Biochemist: The target is a DUF4129 domain-containing protein from Chryseobacterium.

Target sequence: MKFEKSGDFRSAVRYQFLFVLKKLSDKKLITWNPEKTNKDYVAELQTSHLKNAFYDLSYIFDYVWYGEFTIDEESYIKFKNQYQSFKA

Starting nanobody, numbered sequentially along the chain: QVQLVESGGGLVQAGGSLRLSCAASGSTSSIYAMGWYRQAPGKERELVAAIILSLGIAYYADSVKGRFTISRDNAKNTVYLQMNSLKPEDTAVYYCAASREPFRVDYWGQGTQVTVSS

Predicted complex (target, then binder):
Amino acid sequence: MKFEKSGDFRSAVRYQFLFVLKKLSDKKLITWNPEKTNKDYVAELQTSHLKNAFYDLSYIFDYVWYGEFTIDEESYIKFKNQYQSFKA
Amino acid sequence: QVQLVESGGGLVQAGGSLRLSCAASGSTSSIYAMGWYRQAPGKERELVAAIILSLGIAYYADSVKGRFTISRDNAKNTVYLQMNSLKPEDTAVYYCAASREPFRVDYWGQGTQVTVSS
């Protein structure tokens, strides 16, 4: 991903998080709605492992994207590994 | 019930370093994240750095990026804040914080004073 190569981890986090939302919506595990929050999506997920994985991703997404807090490359790699839980 | 005990504050000249420690005791298995907030006189308390304990994912305020490093020792239920290249603007009371859930602080430490003289 070109954001990762440029060190733009803020944009990379956003891009990967939006892909997770799309995958969950395509699988009908959530119903996407622009007025919903990430807490709403956690509540819609039925299994504990999906809830926990999404919770971890959304926590970092909110701080990095909306809060504009900085994540370094080491922490970004750990975030990306959590994203792997949703690639299937 | 969780207790947080900070240590490592003090007086330091600009450009210097300090290392803060925060040890958690009590019902610590439920803690999701720990971090550091600071409050300068007349200002709001602000998040400086935090770490998700199980994942080791750390994040920082822009004002401390590249100068401060948060780390954890889960075996000791302790987090550390290494503060390098300190500036007078870093002068504040630093509070350890622990959260059982995201987006809220459930436990606060008593605070430790950090004073950076020019």
């Amino acid at each position: 991903m070109k954001f990762e190569k440029s060190g733009d981890f803020r944009s990379a986090v956003r891009y990967q998080f939006l892909f997770v939302l799309k995958k969950l919506s395509d699988k009908k595990l959530i119903t996407w709605n622009p007025e919903k929050t990430n807490k709403d999506y956690v509540a819609e997920l039925q299994t504990s492992h999906l809830k926990n994985a999404f919770y971890d991703l959304s926590y970092i997404f909110d701080y990095v994207w909306y809060g504009e807090f900085t994540i370094d490359e080491e922490s970004y790699i750990k975030f990306k590994n959590q994203y792997q839980s949703f690639k299937a | 019930q969780v207790q947080l005990v900070e240590s490592g504050g003090g007086l330091v000249q600009a450009g210097g370093s300090l290392r803060l420690s925060c040890a958690a005791s009590g019902s610590t298995s439920s803690i999701y994240a720990m971090g550091w907030y600071r409050q300068a006189p007349g200002k709001e308390r602000e998040l400086v750095a935090a770490i998700i304990l199980s994942l080791g994912i750390a994040y920082y305020a822009d004002s401390v990026k590249g100068r401060f490093t948060i780390s954890r020792d889960n075996a000791k239920n302790t987090v550390y804040l290494q503060m390098n290249s300190l500036k007078p603007e870093d002068t504040a009371v630093y509070y350890c914080a622990a959260s059982r859930e995201p987006f809220r602080v459930d436990y606060w430490g008593q605070g430790t004073q950090v004073t950076v003289s020019s």

Structural biologist: All structures and outcomes here are computed predictions, with no binding measurements behind them.

Biochemist: In which direction does Y59F push binding?

Structural biologist: Downward, in the prediction. The binder's Tyr59, in CDR2, hydrogen-bonds to the target's own Tyr59 and rests against that ring, Ile60, Tyr63 and Phe69. Phenylalanine lacks only the hydroxyl, yet the mutant has no reliable pose, so that group may help seat the starting design.

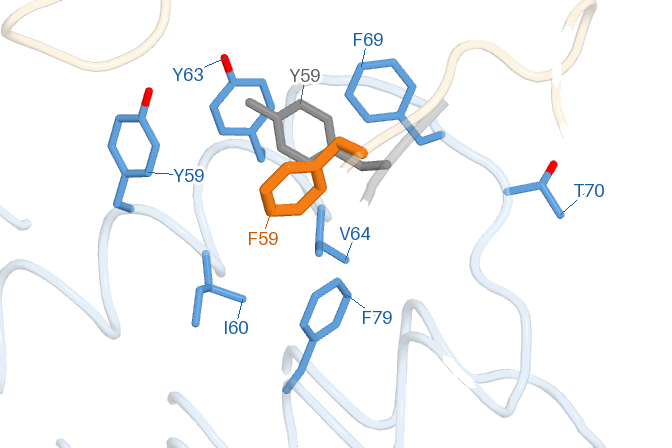
Y59F near target Tyr59, Ile60, Tyr63 and Phe69, with the old side chain gray, the new one orange and target residues blue. Each close-up shows one of several predicted models, with close polar atoms joined by dashes; a bond that most other predictions lack is treated as absent in the text.

Biochemist: Does A58D favour binding or disfavour it?

Structural biologist: It is predicted to disfavour it. The backbone of CDR2's Ala58 hydrogen-bonds to target Ser75. The mutant docks differently, with Asp58 just grazing target Trp32. Perhaps a charge is hard to accommodate beside that close backbone contact.

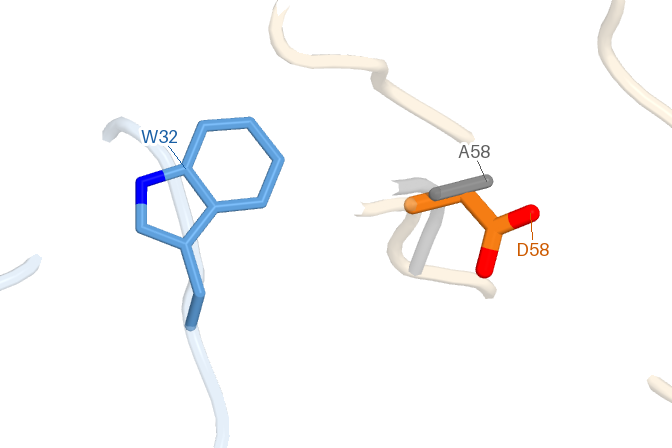
A58D near target Trp32, with the old binder superimposed on the new pose.

Biochemist: Tell me if L55Y/P102Y compromises binding.

Structural biologist: Yes, severely, according to the model. Leu55 in CDR2 lies against target Asp56 and Gln82, and Pro102 in CDR3 against target Tyr55 and Tyr59. With both replaced, no convincing pose emerges. The rings may be too bulky, but I can't separate their effects.

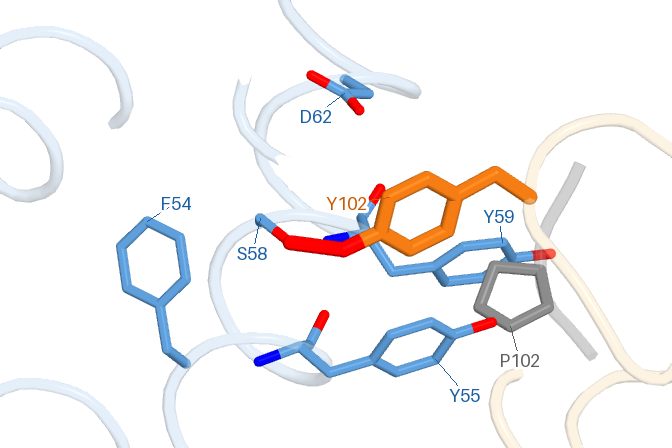
P102Y beside target Tyr55, Tyr59 and Asp62.

Biochemist: How does G56E/E101D compare with the current lead?

Structural biologist: It probably underperforms the lead, still the starting design, by a wide margin, and its placement is uncertain. Gly56 in CDR2 makes a backbone hydrogen bond to target Lys78, while Glu101 in CDR3 only brushes target Tyr55. Losing glycine's flexibility could distort CDR2, though the shorter acid may also contribute.

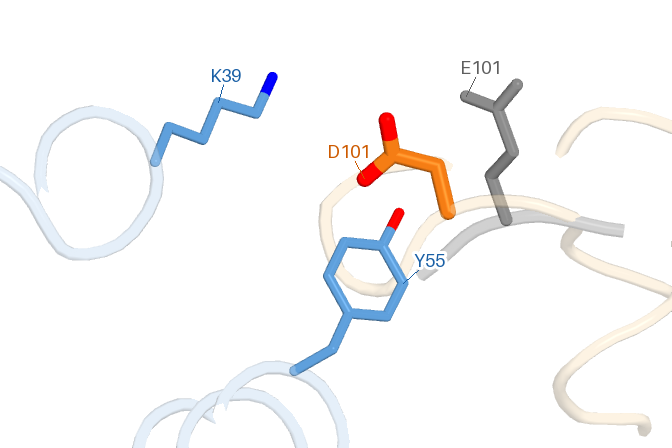
E101D with target Lys39 and Tyr55.

Biochemist: Should I expect Y59F/P102F to leave binding intact, or change it?

Structural biologist: Expect a change for the worse. Phe59 contacts target Tyr63, Phe69 and Phe79, and Phe102 reaches residues including target Asn38, Lys39 and Tyr55. But the binder shifts, and CDR2 loses its backbone hydrogen bonds to target Ser75 and Lys78. The new packing apparently doesn't compensate.

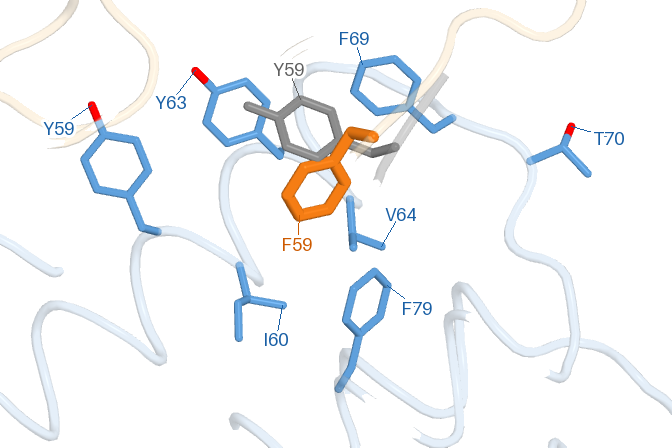
Y59F among target Tyr59, Tyr63, Phe69 and Phe79.

Biochemist: Which way does Y59R move binding?

Structural biologist: Sharply downward, as modelled, with no dependable pose. The binder's Tyr59 sits among target Ile60, Tyr63 and Phe69, a largely hydrophobic patch that probably suits a ring better than a flexible, charged chain.

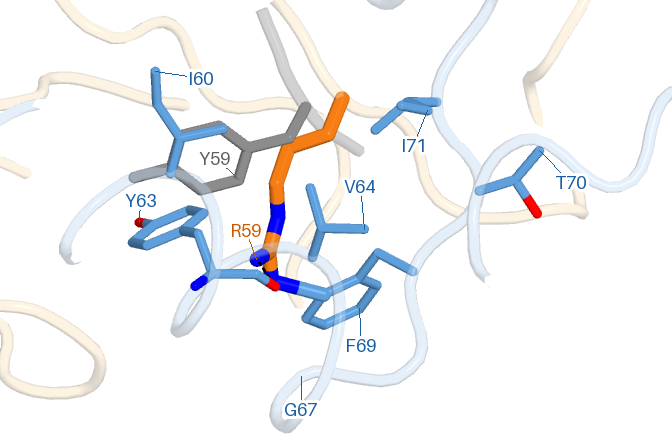
Y59R near target Ile60, Tyr63 and Phe69.

Biochemist: Is Y32I/Y59H favourable or unfavourable?

Structural biologist: Strongly unfavourable, the prediction says. Tyr32 in CDR1 leans on target Tyr55 and Tyr59 and hydrogen-bonds to Asp56, a bond isoleucine cannot make. Histidine offers a smaller, more polar ring at binder position 59. Either could explain why the mutant finds no clear pose.

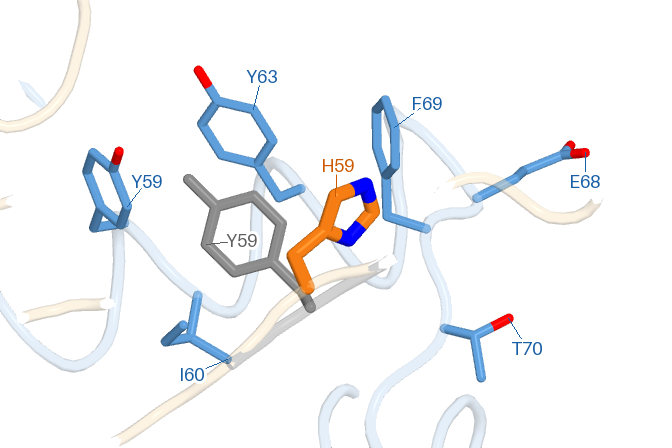
Y59H near target Tyr59, Ile60, Tyr63 and Phe69, with the mutant superimposed on the earlier design's pose.

Biochemist: Does Y32R/S99E compromise binding?

Structural biologist: It doesn't; it is predicted to strengthen it, and this mutant becomes the current lead. Arg32 keeps the packing on target Tyr55 and Tyr59, forms a salt bridge with Asp56 and hydrogen-bonds to Asn52. In CDR3, Ser99 has no consistent contact, whereas the longer Glu99 hydrogen-bonds to target Tyr59 and Tyr63. Both changes plausibly help.

The binder's Ser54 also gains a hydrogen bond to target Asp56, and its Arg100 backbone one to target Tyr55. Its Tyr59 loses the bond to target Tyr59, so that interaction seems dispensable here.

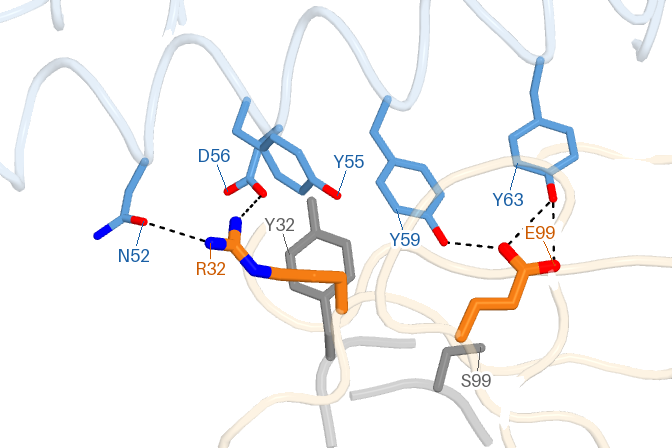
Y32R/S99E with target Asn52, Tyr55, Asp56, Tyr59 and Tyr63.

Biochemist: Evaluate I57W against the current lead.

Structural biologist: It probably falls far short. Ile57 in CDR2 nestles against target Ile60, Lys78 and Phe79. With tryptophan the model cannot settle on a pose, which suggests too little room for so large a ring.

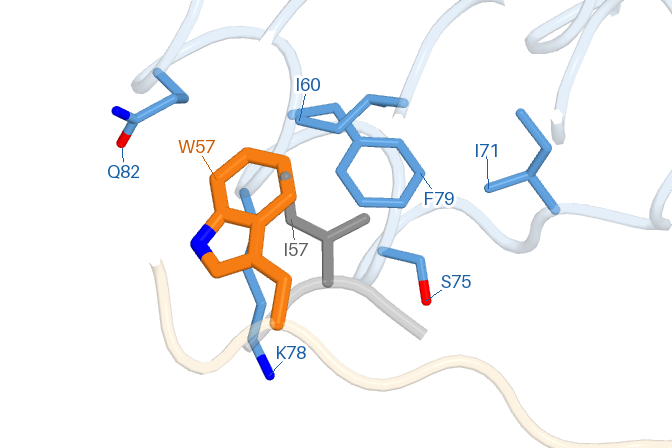
I57W beside target Ile60, Lys78 and Phe79.

Biochemist: Should E99Q/R104K preserve binding or alter it?

Structural biologist: Alter it, much for the worse in the prediction. Gln99 still hydrogen-bonds to target Tyr59 and Tyr63. Arg104 in CDR3 only skims target Tyr63, and Lys104 has no lasting contact. Elsewhere, Arg100 loses its backbone bond to target Tyr55, and Phe103 its contact with target Gly67. A neutral amide may accept hydrogen bonds less strongly than a carboxylate, but the lysine could also be responsible.

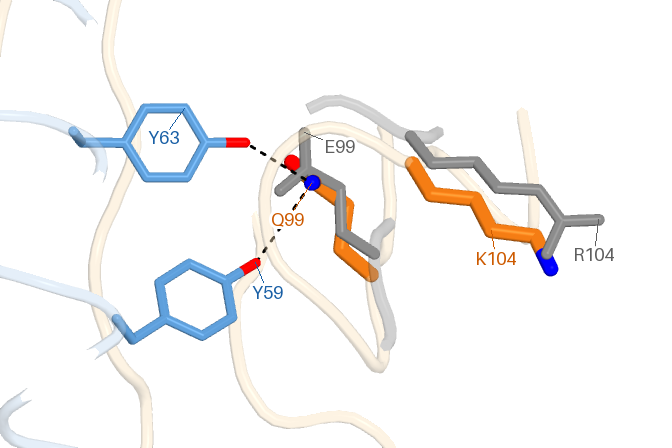
E99Q/R104K with target Tyr59 and Tyr63.

Biochemist: In which direction does P102M push binding?

Structural biologist: Steeply downward, by prediction. In the current lead, Pro102 rests on target Tyr59, Asp62 and Tyr63. Methionine keeps those contacts and adds Tyr55, but the backbone hydrogen bonds from binder Arg100 and Glu101 to target Tyr55 and Tyr59 disappear. Proline's rigidity probably holds CDR3 in shape.

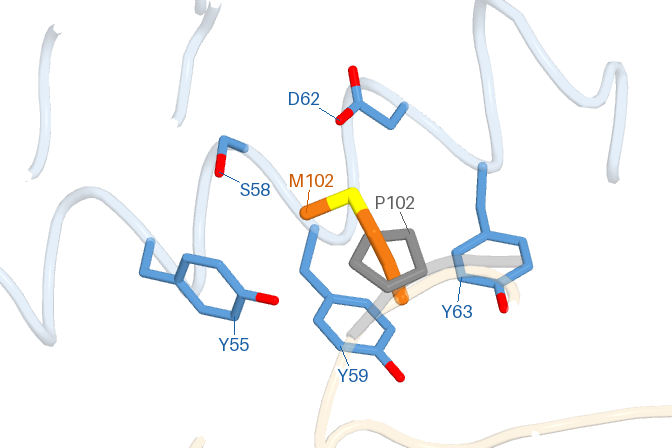
P102M against target Tyr55, Tyr59, Asp62 and Tyr63.

Biochemist: Does E99G favour binding or disfavour it?

Structural biologist: It heavily disfavours it in the model. Glycine gives up the hydrogen bonds to target Tyr59 and Tyr63, leaving only a faint touch on Tyr59. As a lone substitution, it supports a real role for Glu99, although glycine may also loosen the loop.

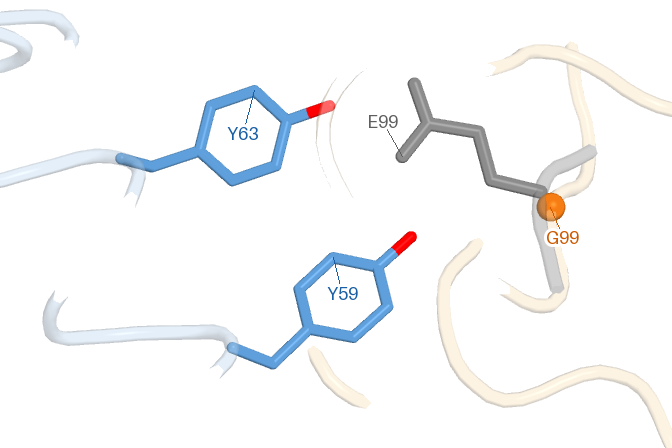
E99G with target Tyr59 and Tyr63.

Biochemist: Tell me whether F103L compromises binding.

Structural biologist: Yes, predicted binding suffers greatly. Phe103 in CDR3 covers target Asp62, Tyr63 and Gly67, and its backbone hydrogen-bonds to Tyr63. Leucine touches Tyr63 and Phe69 but lacks that bond, and contacts rearrange as far away as CDR1. This surface seems to need a broad, flat ring.

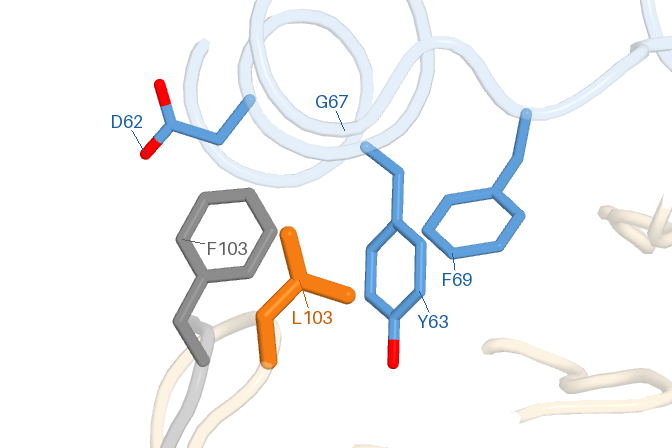
F103L near target Asp62, Tyr63, Gly67 and Phe69.

Biochemist: How does S54N/E101W measure up to the current lead?

Structural biologist: It probably underperforms it. Asn54 in CDR2 keeps serine's hydrogen bond to target Asp56. Trp101 lies against target Lys39, Val42 and Tyr55, but forfeits the salt bridge that Glu101 makes with Lys39 in the lead. Binder Ala58 also loses its bond to target Ser75. Trading a charge pair for packing may be the cost, though neither substitution is isolated.

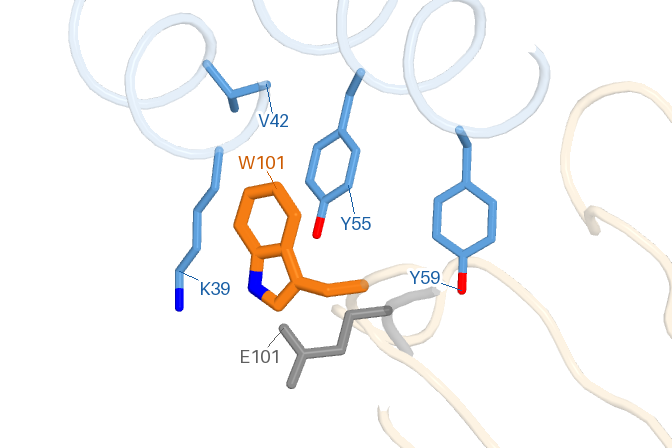
E101W beside target Lys39, Val42, Tyr55 and Tyr59.

Biochemist: Should I expect R32K/A33S to leave binding intact, or change it?

Structural biologist: Expect a change for the better, making this the current lead. Lys32 retains the salt bridge to target Asp56 and the packing on Tyr55 and Tyr59, while dropping the bond to Asn52. Next to it in CDR1, Ser33 touches target Tyr59 as alanine does. The contacts don't explain the gain.

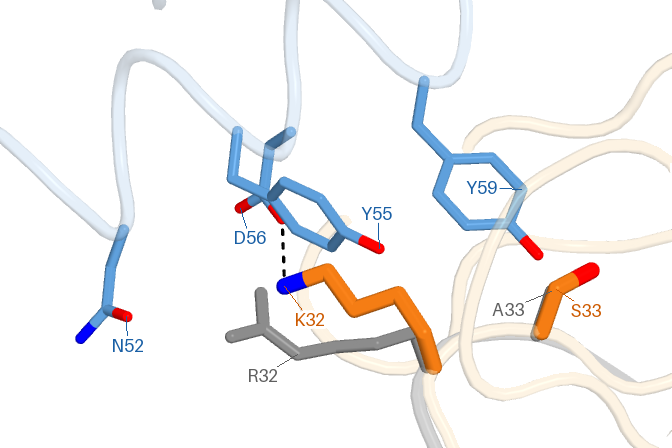
R32K/A33S with target Asn52, Tyr55, Asp56 and Tyr59.

Biochemist: Which way does I52L move binding?

Structural biologist: Upward, in the prediction, so it is carried forward. Ile52 in CDR2 packs against target Tyr59 and Ile60, and leucine keeps both while also reaching Asp56. The two are the same size, so branching farther from the backbone may simply fit this helix better.

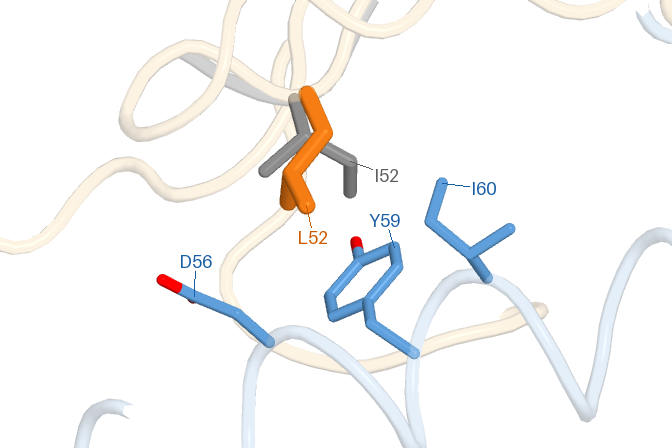
I52L against target Asp56, Tyr59 and Ile60.

Biochemist: Which design is best overall?

Structural biologist: That last mutant, carrying Y32K/A33S/I52L/S99E. It is predicted to bind far better than the starting design, with a confidently modelled interface.

Final sequence: QVQLVESGGGLVQAGGSLRLSCAASGSTSSIKSMGWYRQAPGKERELVAAILLSLGIAYYADSVKGRFTISRDNAKNTVYLQMNSLKPEDTAVYYCAAEREPFRVDYWGQGTQVTVSS

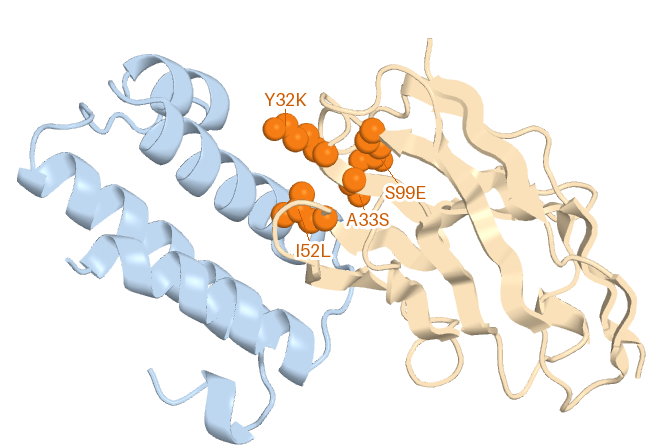
The whole final complex, with the target pale blue, the binder pale orange and side chains that differ from the start as orange spheres.

Biochemist: What does this target want from a binder?

Structural biologist: The predictions favour close coverage of the helical face bearing target Tyr55, Asp56, Tyr59, Ile60 and Tyr63. In CDR1, that means a long, basic side chain at 32, although the final model shows Lys32 packing on the tyrosines without a clear salt bridge. In CDR3, they favour Glu99 for hydrogen bonds to target Tyr59 and Tyr63, Glu101 opposite target Lys39, a rigid Pro102 and an aromatic Phe103.

In CDR2, they favour leucine at 52, a compact hydrophobic residue at 57 and tyrosine at 59, with Gly56 and Ala58 left small for backbone bonds to target Lys78 and Ser75. Framework residues Leu47, Tyr60, Ala61 and Lys65 extend the interface across the target's Phe69–Thr70 loop.

They disfavour a bulky ring at binder position 57, charge at 58 or 59, stripping the side chain from 99, and extra packing that comes at the expense of backbone hydrogen bonds.